# Fitting a minibinder to a response regulator domain

A tyrosine sits midway along the binding site on this target, a response regulatory domain-containing protein from Hyphomicrobiales. It shares a helix with a phenylalanine and an isoleucine, and charged residues surround them. All structures and outcomes here are computed, and none is measured.

Target sequence: MNIQSILVVDDDENDQFICEYTIRKYDPSIRILKAFDGSEALDILHRETPDAIILDINMPVMNGFEFLDRYAEEFEVHAPVVAMLTSSHLGKDRERAMQYSFVKSYFEKPLQADHLRIMAELLDE

Starting binder, 79 residues: DSLFFEYAIAGFKKIAKAGPKELREFLPKATDIEKEYEKYEKKKEEDGDDDADDELKKVEKKFDKLMEVFIEKYVYARQ

The predicted pose of the binder on its target:
Amino acid sequence: MNIQSILVVDDDENDQFICEYTIRKYDPSIRILKAFDGSEALDILHRETPDAIILDINMPVMNGFEFLDRYAEEFEVHAPVVAMLTSSHLGKDRERAMQYSFVKSYFEKPLQADHLRIMAELLDE
Amino acid sequence: DSLFFEYAIAGFKKIAKAGPKELREFLPKATDIEKEYEKYEKKKEEDGDDDADDELKKVEKKFDKLMEVFIEKYVYARQ
């Protein structure tokens, strides 16, 4: 139930703001980490493991699926909850994302309090 | 608290100004809420007025509702 840290991975400054606003409204004690592409996210994850990752698919440099491949291959320990947060409506994207064992949820933008509640429940499992 | 409100209102205005044109209508609403918040925040600081604190809570709820509508419109406008 108690998420202590979240890494938000999204290249869009406005989407990052909306996520941060929503997280801080939900629980202001949550520590928010930010990465603006998959490569930056990997660098952060080599230093620390957050309770959850919120991950967009469509990013330049290293997109969300490229990130997931690298994260699966290069890391022995994963964040307990990885949730996709994307504007993609494609069933193929959902099916592909959910094949990664650490991906627990697939949400549509914008981030909502209910999404955070679901993630907190998953963290308790 | 006032730091979170300042953060939130600044981000709101930035998106409304630089984002999709449909969002421009939110700028006057943001300005009105910002002025209202500053008014009651000043009264609270100067007088320790319990009525001012109640008014700040009402303004925060008004802003929460405006932000909800704004975010939905932002997401739709980007499609």

That tyrosine is the target's Tyr21, and the binder meets it with helices 1 and 3. Each round swaps binder residues in the best design so far and compares the result with that design.

## Isoleucine 71 to glutamate, tyrosine 74 to arginine

Ile71 packs against the target's Ile18, Tyr21 and Pro110, and Tyr74 against its Asn14 and Ile18. Does this version improve predicted binding? No, it declines sharply.

The model cannot place the binder with confidence. Putting two charges against a largely nonpolar patch is probably costly, though their shares cannot be separated. The starting design stays.

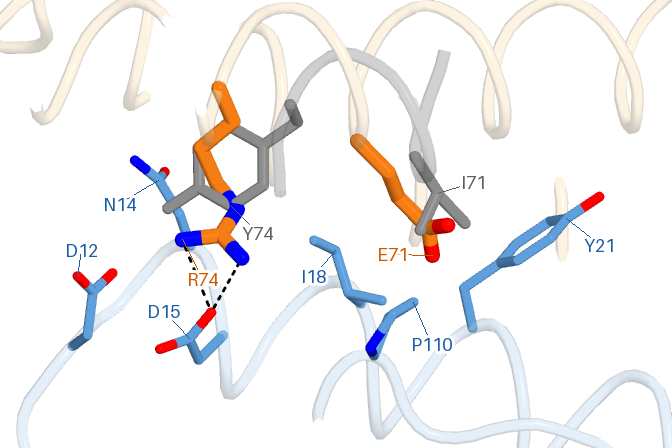
Tyrosine 74 to arginine and isoleucine 71 to glutamate near the target's Asn14, Ile18, Tyr21 and Pro110, with old side chains gray, new ones orange and target residues blue. Throughout, dashed lines are the polar contacts of just the one model drawn; the text follows the consensus of the predictions, so the two can differ.

## Phenylalanine 5 to leucine, glycine 11 to glutamine

Phe5 has no lasting target contact, and Gly11 only grazes the target's Phe17. Will these swaps let the binder engage more strongly? No, about as strongly, the model predicts.

Gln11 rests on Phe17, while Leu5 remains uninvolved. Elsewhere, binder Ala8 and Ile71 leave the target's Tyr21 as Phe63 reaches it. Gains and losses may cancel, and neither swap is kept.

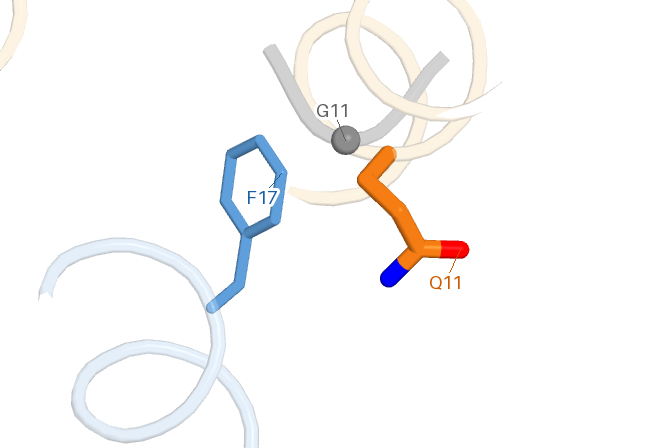
Glycine 11 to glutamine beside the target's Phe17.

## Isoleucine 71 to tyrosine

Ile71 lies among the target's Ile18, Tyr21 and Pro110. What does a tyrosine do to the modelled interaction? It loosens it greatly.

Tyr71 keeps Ile18 and Pro110 and hydrogen bonds to the target's Thr22, but loses Tyr21. The long ring probably fits this space too poorly for a hydrogen bond to compensate, so Ile71 stays.

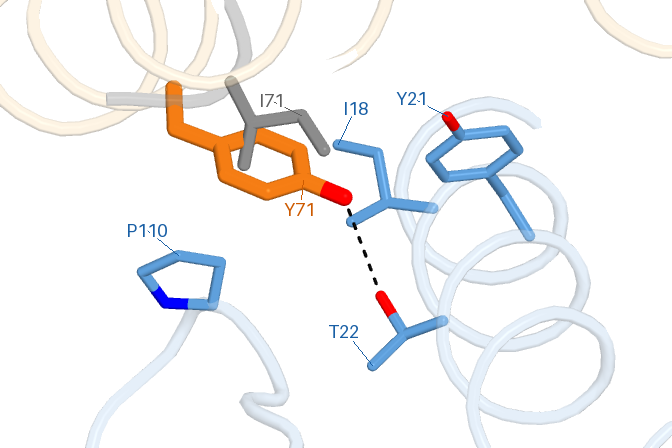
Isoleucine 71 to tyrosine among the target's Ile18, Tyr21, Thr22 and Pro110.

## Aspartate 51 to glycine

Asp51, in helix 3, makes no regular contact with the target. How does glycine change predicted binding? It leaves it essentially as is.

Gly51 is equally out of reach. Glycine can weaken a helix, but no such cost shows here. The swap is not adopted.

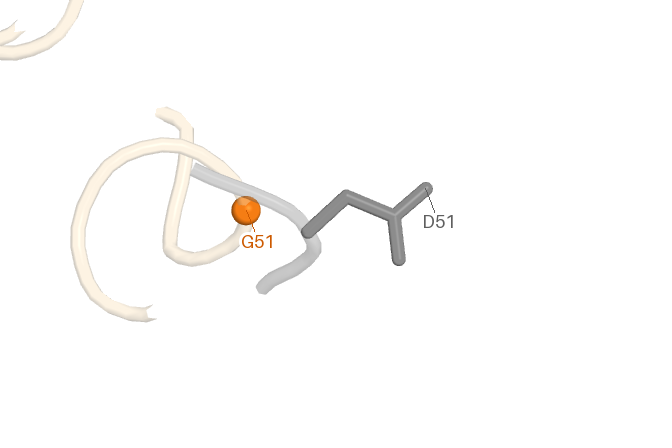
Aspartate 51 to glycine, with no target residue close enough to draw.

## Tyrosine 7 to arginine, tyrosine 74 to leucine

Tyr7 lies against the target's Phe17 and Glu20, hydrogen bonding to the latter, while Tyr74 covers its Asn14 and Ile18. How does the modelled bound state respond? It is destabilised.

Arg7 forms a salt bridge with Glu20, but gives up Phe17 and comes near the target's positive Arg24 and Lys34. Leu74 only brushes its partners. Repulsion and thinner packing may both contribute, and both tyrosines stay.

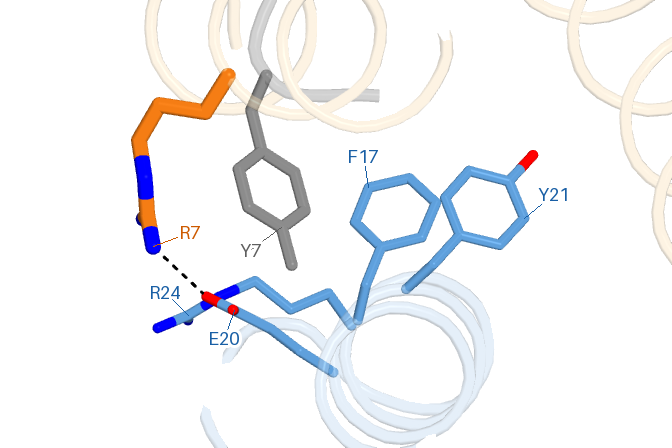
Tyrosine 7 to arginine near the target's Phe17, Glu20, Tyr21 and Arg24.

## Arginine 78 to methionine

Arg78 forms salt bridges with the target's Asp12 and Asp15, close to its Lys109. Does the methionine version bind better in the prediction? Yes, binding improves.

Met78 makes no lasting target contact, so the gain comes without a new partner. Perhaps relief from repulsion by Lys109 outweighs the bridges, since exposed ion pairs are often worth little in water. Met78 is carried forward.

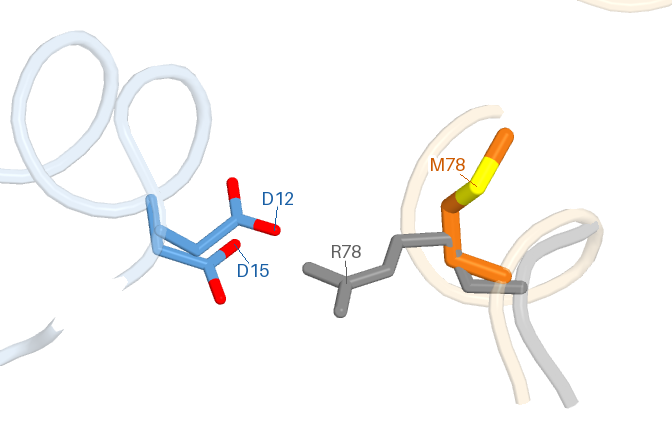
Arginine 78 to methionine near the target's Asp12 and Asp15.

## Alanine 8 to valine, lysine 14 to leucine

Binder Ala8 touches the target's Tyr21, and binder Lys14 forms a salt bridge with its Glu13. Will these swaps strengthen predicted engagement? No, the binder engages far less strongly.

Val8 contacts Phe17 instead of Tyr21, and Leu14 meets Glu13 with no charge to offer. Binder Phe12 and Phe70 also settle onto Phe17, suggesting a shifted fit. Crowding at position 8 or the missing bridge could be responsible, and both swaps are dropped.

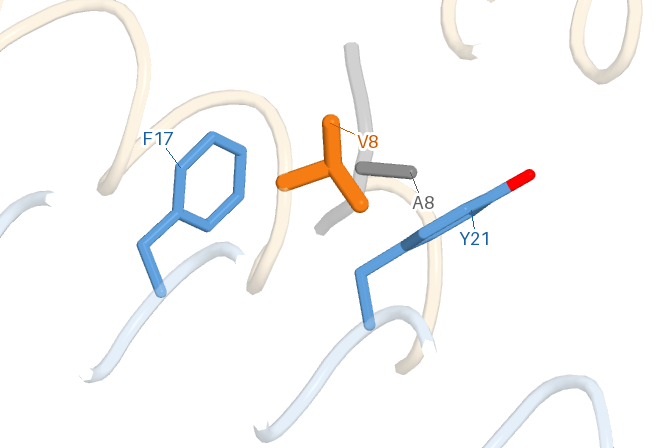
Alanine 8 to valine beside the target's Phe17 and Tyr21.

## Isoleucine 15 to valine, isoleucine 71 to valine

Binder Ile15 rests on the target's Asn14 and Phe17, and Ile71 on its Ile18, Tyr21 and Pro110. What does trimming a carbon from each do to the predicted interaction? It loosens it.

Val15 keeps both partners, but Val71 falls short of Tyr21. This hints at underfilling at position 71, although the swaps are not tested apart. The isoleucines remain.

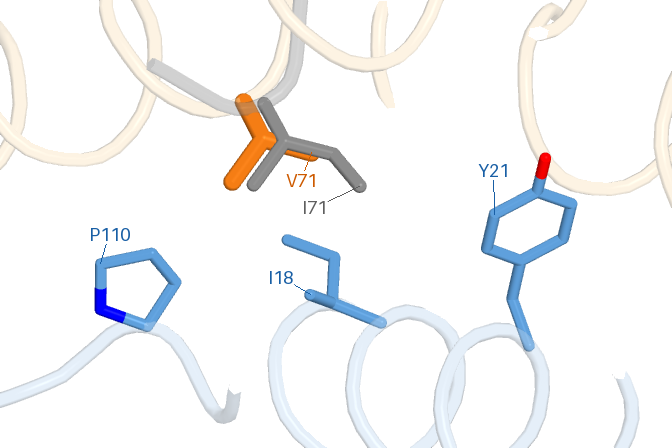
Isoleucine 71 to valine near the target's Ile18, Tyr21 and Pro110.

## Isoleucine 71 to tryptophan

Ile71 again starts against the target's Ile18, Tyr21 and Pro110. How does the largest side chain change modelled binding? It erodes it severely.

Trp71 trades Tyr21 for the target's Phe17, which binder Met67 stops touching. The bulky ring seems to disturb its neighbours' packing, and it is discarded.

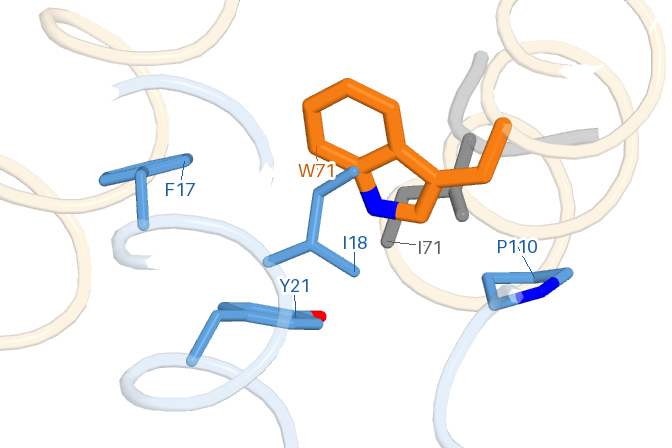
Isoleucine 71 to tryptophan among the target's Phe17, Ile18, Tyr21 and Pro110.

## Aspartate 64 to glutamate, tyrosine 74 to leucine

Asp64 makes a salt bridge with the target's Lys25, and Tyr74 lies on its Asn14 and Ile18. What is the impact on the computed bound state? It is about unaltered.

Glu64 touches Lys25 without bridging to it, and Leu74 holds only Ile18. Leucine is therefore tolerable in this pairing, which casts some suspicion on Arg7 in the earlier one. Neither swap is retained.

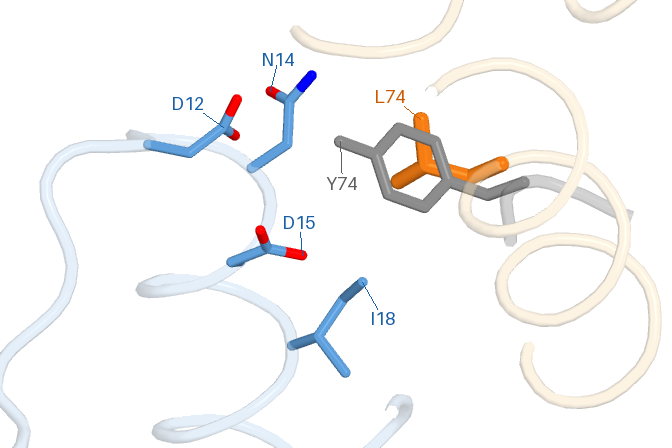
Tyrosine 74 to leucine near the target's Asp12, Asn14, Asp15 and Ile18.

## Tyrosine 74 to methionine

Tyr74 spans the target's Asn14 and Ile18. Does methionine there improve predicted binding? No, binding declines.

Met74 reaches only Ile18, as leucine just did, so that alone cannot explain the decline. This time binder Ile71 also loses the target's Tyr21, and Val75 its Lys109. A flexible methionine may support helix 3 less well against the target. Tyr74 stays.

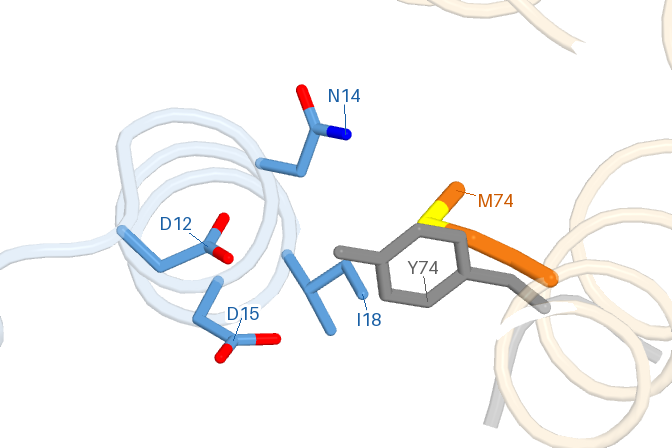
Tyrosine 74 to methionine near the target's Asp12, Asn14, Asp15 and Ile18.

## Phenylalanine 12 to tyrosine, aspartate 64 to threonine

Binder Phe12 just skims the target's Phe17, while Asp64 pairs with its Lys25. Is this binder expected to engage more strongly? No, about as strongly.

Tyr12 remains marginal, and Thr64 packs against Lys25 and hydrogen bonds to it. The salt bridge at 64 again looks dispensable. The best design so far is unchanged.

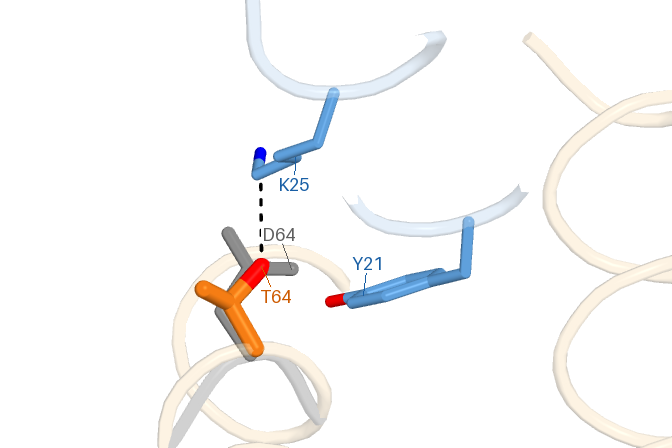
Aspartate 64 to threonine beside the target's Tyr21 and Lys25.

## Isoleucine 71 to phenylalanine

Ile71 contacts the target's Ile18, Tyr21 and Pro110. What does phenylalanine do to the computed interaction? It loosens it.

Phe71 keeps all three partners and adds the target's Phe17, so the contacts do not explain the loss. It does cost less than tyrosine or tryptophan. Branched isoleucine probably matches this space better than a flat ring, and it stays.

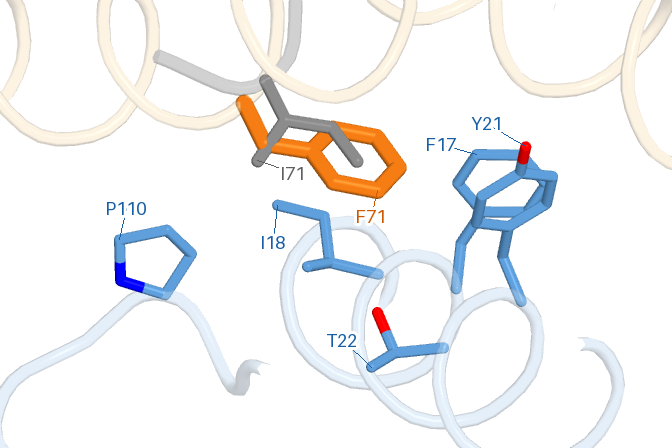
Isoleucine 71 to phenylalanine among the target's Phe17, Ile18, Tyr21, Thr22 and Pro110.

## Phenylalanine 4 to tyrosine

Phe4 nestles against the target's Tyr21, Arg24 and Lys25. How does one added hydroxyl change predicted binding? It erodes it greatly.

Tyr4 holds only Arg24, and binder Ala8 loses Tyr21 too. The hydroxyl likely finds no room or partner, pushing the ring out of its seat. Phe4 remains.

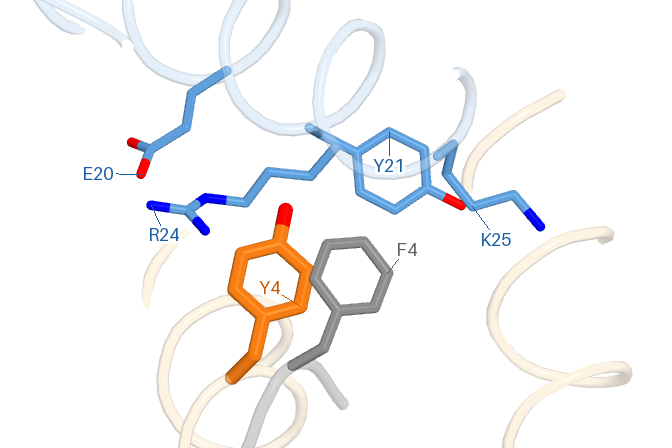
Phenylalanine 4 to tyrosine near the target's Glu20, Tyr21, Arg24 and Lys25.

## Glycine 11 to phenylalanine, phenylalanine 12 to proline

Binder Gly11 and Phe12 each make only glancing contact with the target's Phe17. How does the predicted bound state fare? It is destabilised.

Phe11 spreads over the target's Asn14, Phe17 and Ile18, but binder Ile15 loses both its partners, and Pro12 has no lasting contact. The ring may displace Ile15, or proline may distort helix 1. Both swaps are set aside.

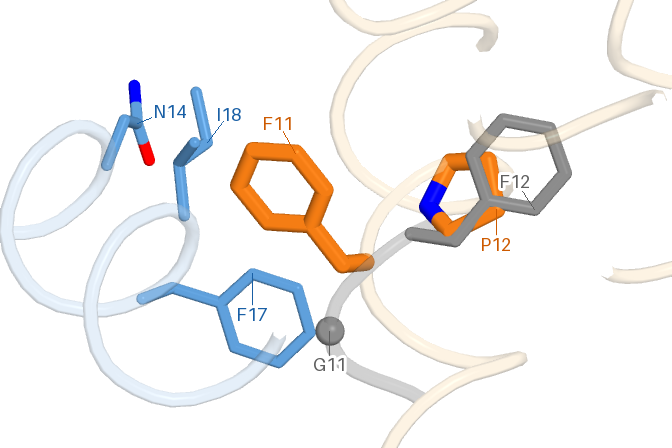
Glycine 11 to phenylalanine and phenylalanine 12 to proline near the target's Asn14, Phe17 and Ile18.

## Valine 75 to tyrosine, alanine 77 to leucine

Val75 touches the target's Lys109 and Pro110, while Ala77 has no regular partner. Does this version improve modelled binding? Yes, it does.

Tyr75 keeps both contacts, extends to the target's Ile18 and Asp15, and hydrogen bonds to Asp15. Binder Tyr74 gains a hydrogen bond to the target's Asn14, and Leu77 stays off the interface. Tyr75 is the likelier contributor, with a ring for packing and a hydroxyl for the polar rim, but it is not tested alone. Both swaps are carried forward.

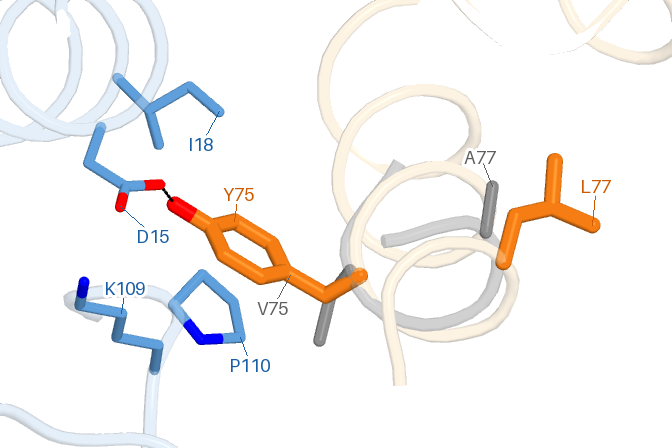
Valine 75 to tyrosine and alanine 77 to leucine, with the target's Asp15, Ile18, Lys109 and Pro110.

## Phenylalanine 4 to serine, methionine 67 to phenylalanine

Phe4 sits against the target's Tyr21, Arg24 and Lys25, and Met67 against its Phe17 and Tyr21. Will these swaps give stronger predicted engagement? No, the binder engages less strongly.

Ser4 loses hold of the target, while Phe67 adds Ile18 to its partners and binder Ile71 loses Tyr21. The missing ring at 4 is a plausible cause, though crowding at 67 may contribute. Neither swap is kept.

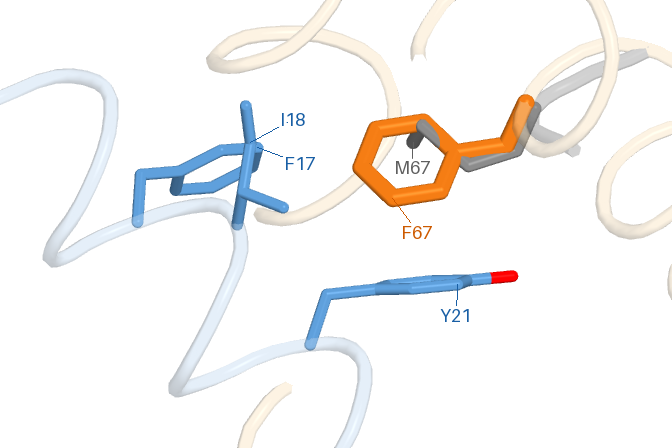
Methionine 67 to phenylalanine beside the target's Phe17, Ile18 and Tyr21.

## What this target wants

The best design overall carries valine 75 to tyrosine, alanine 77 to leucine and arginine 78 to methionine. It is predicted to bind better than the start, with a confidently modelled interface.

Final binder: DSLFFEYAIAGFKKIAKAGPKELREFLPKATDIEKEYEKYEKKKEEDGDDDADDELKKVEKKFDKLMEVFIEKYYYLMQ

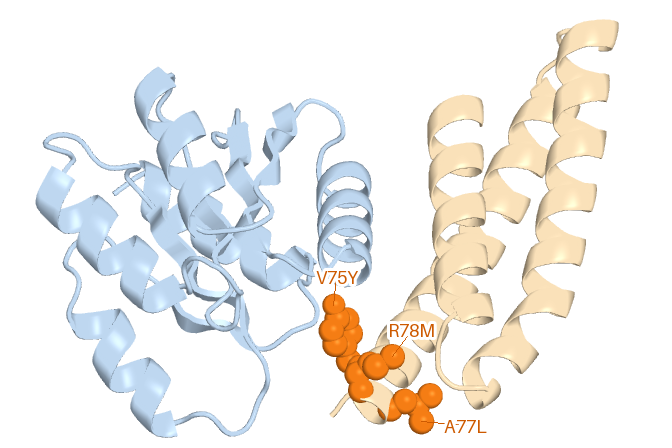
The final complex, with the target pale blue, the binder pale orange and side chains that differ from the start as orange spheres.

The predictions favor closely fitted nonpolar packing around the target's Phe17, Ile18 and Tyr21. The clearest preferences are the binder's phenylalanine at 4 and isoleucine at 71. Its small Ala8, Ile15 and Met67 complete the patch, though each is changed only alongside another residue.

At the rim, they favor binder tyrosines that both pack and hydrogen bond: Tyr7 with the target's Glu20, Tyr74 with its Asn14 and Tyr75 with its Asp15. Binder Lys14 retains its bridge to the target's Glu13, while position 64 appears to accept several polar side chains facing its Lys25.

The predictions argue against rings at 71, a hydroxyl on the ring at 4, and arginine at 78, where neutral methionine does better. Less certainly, they disfavor charges on the nonpolar patch, arginine at 7 and proline within helix 1.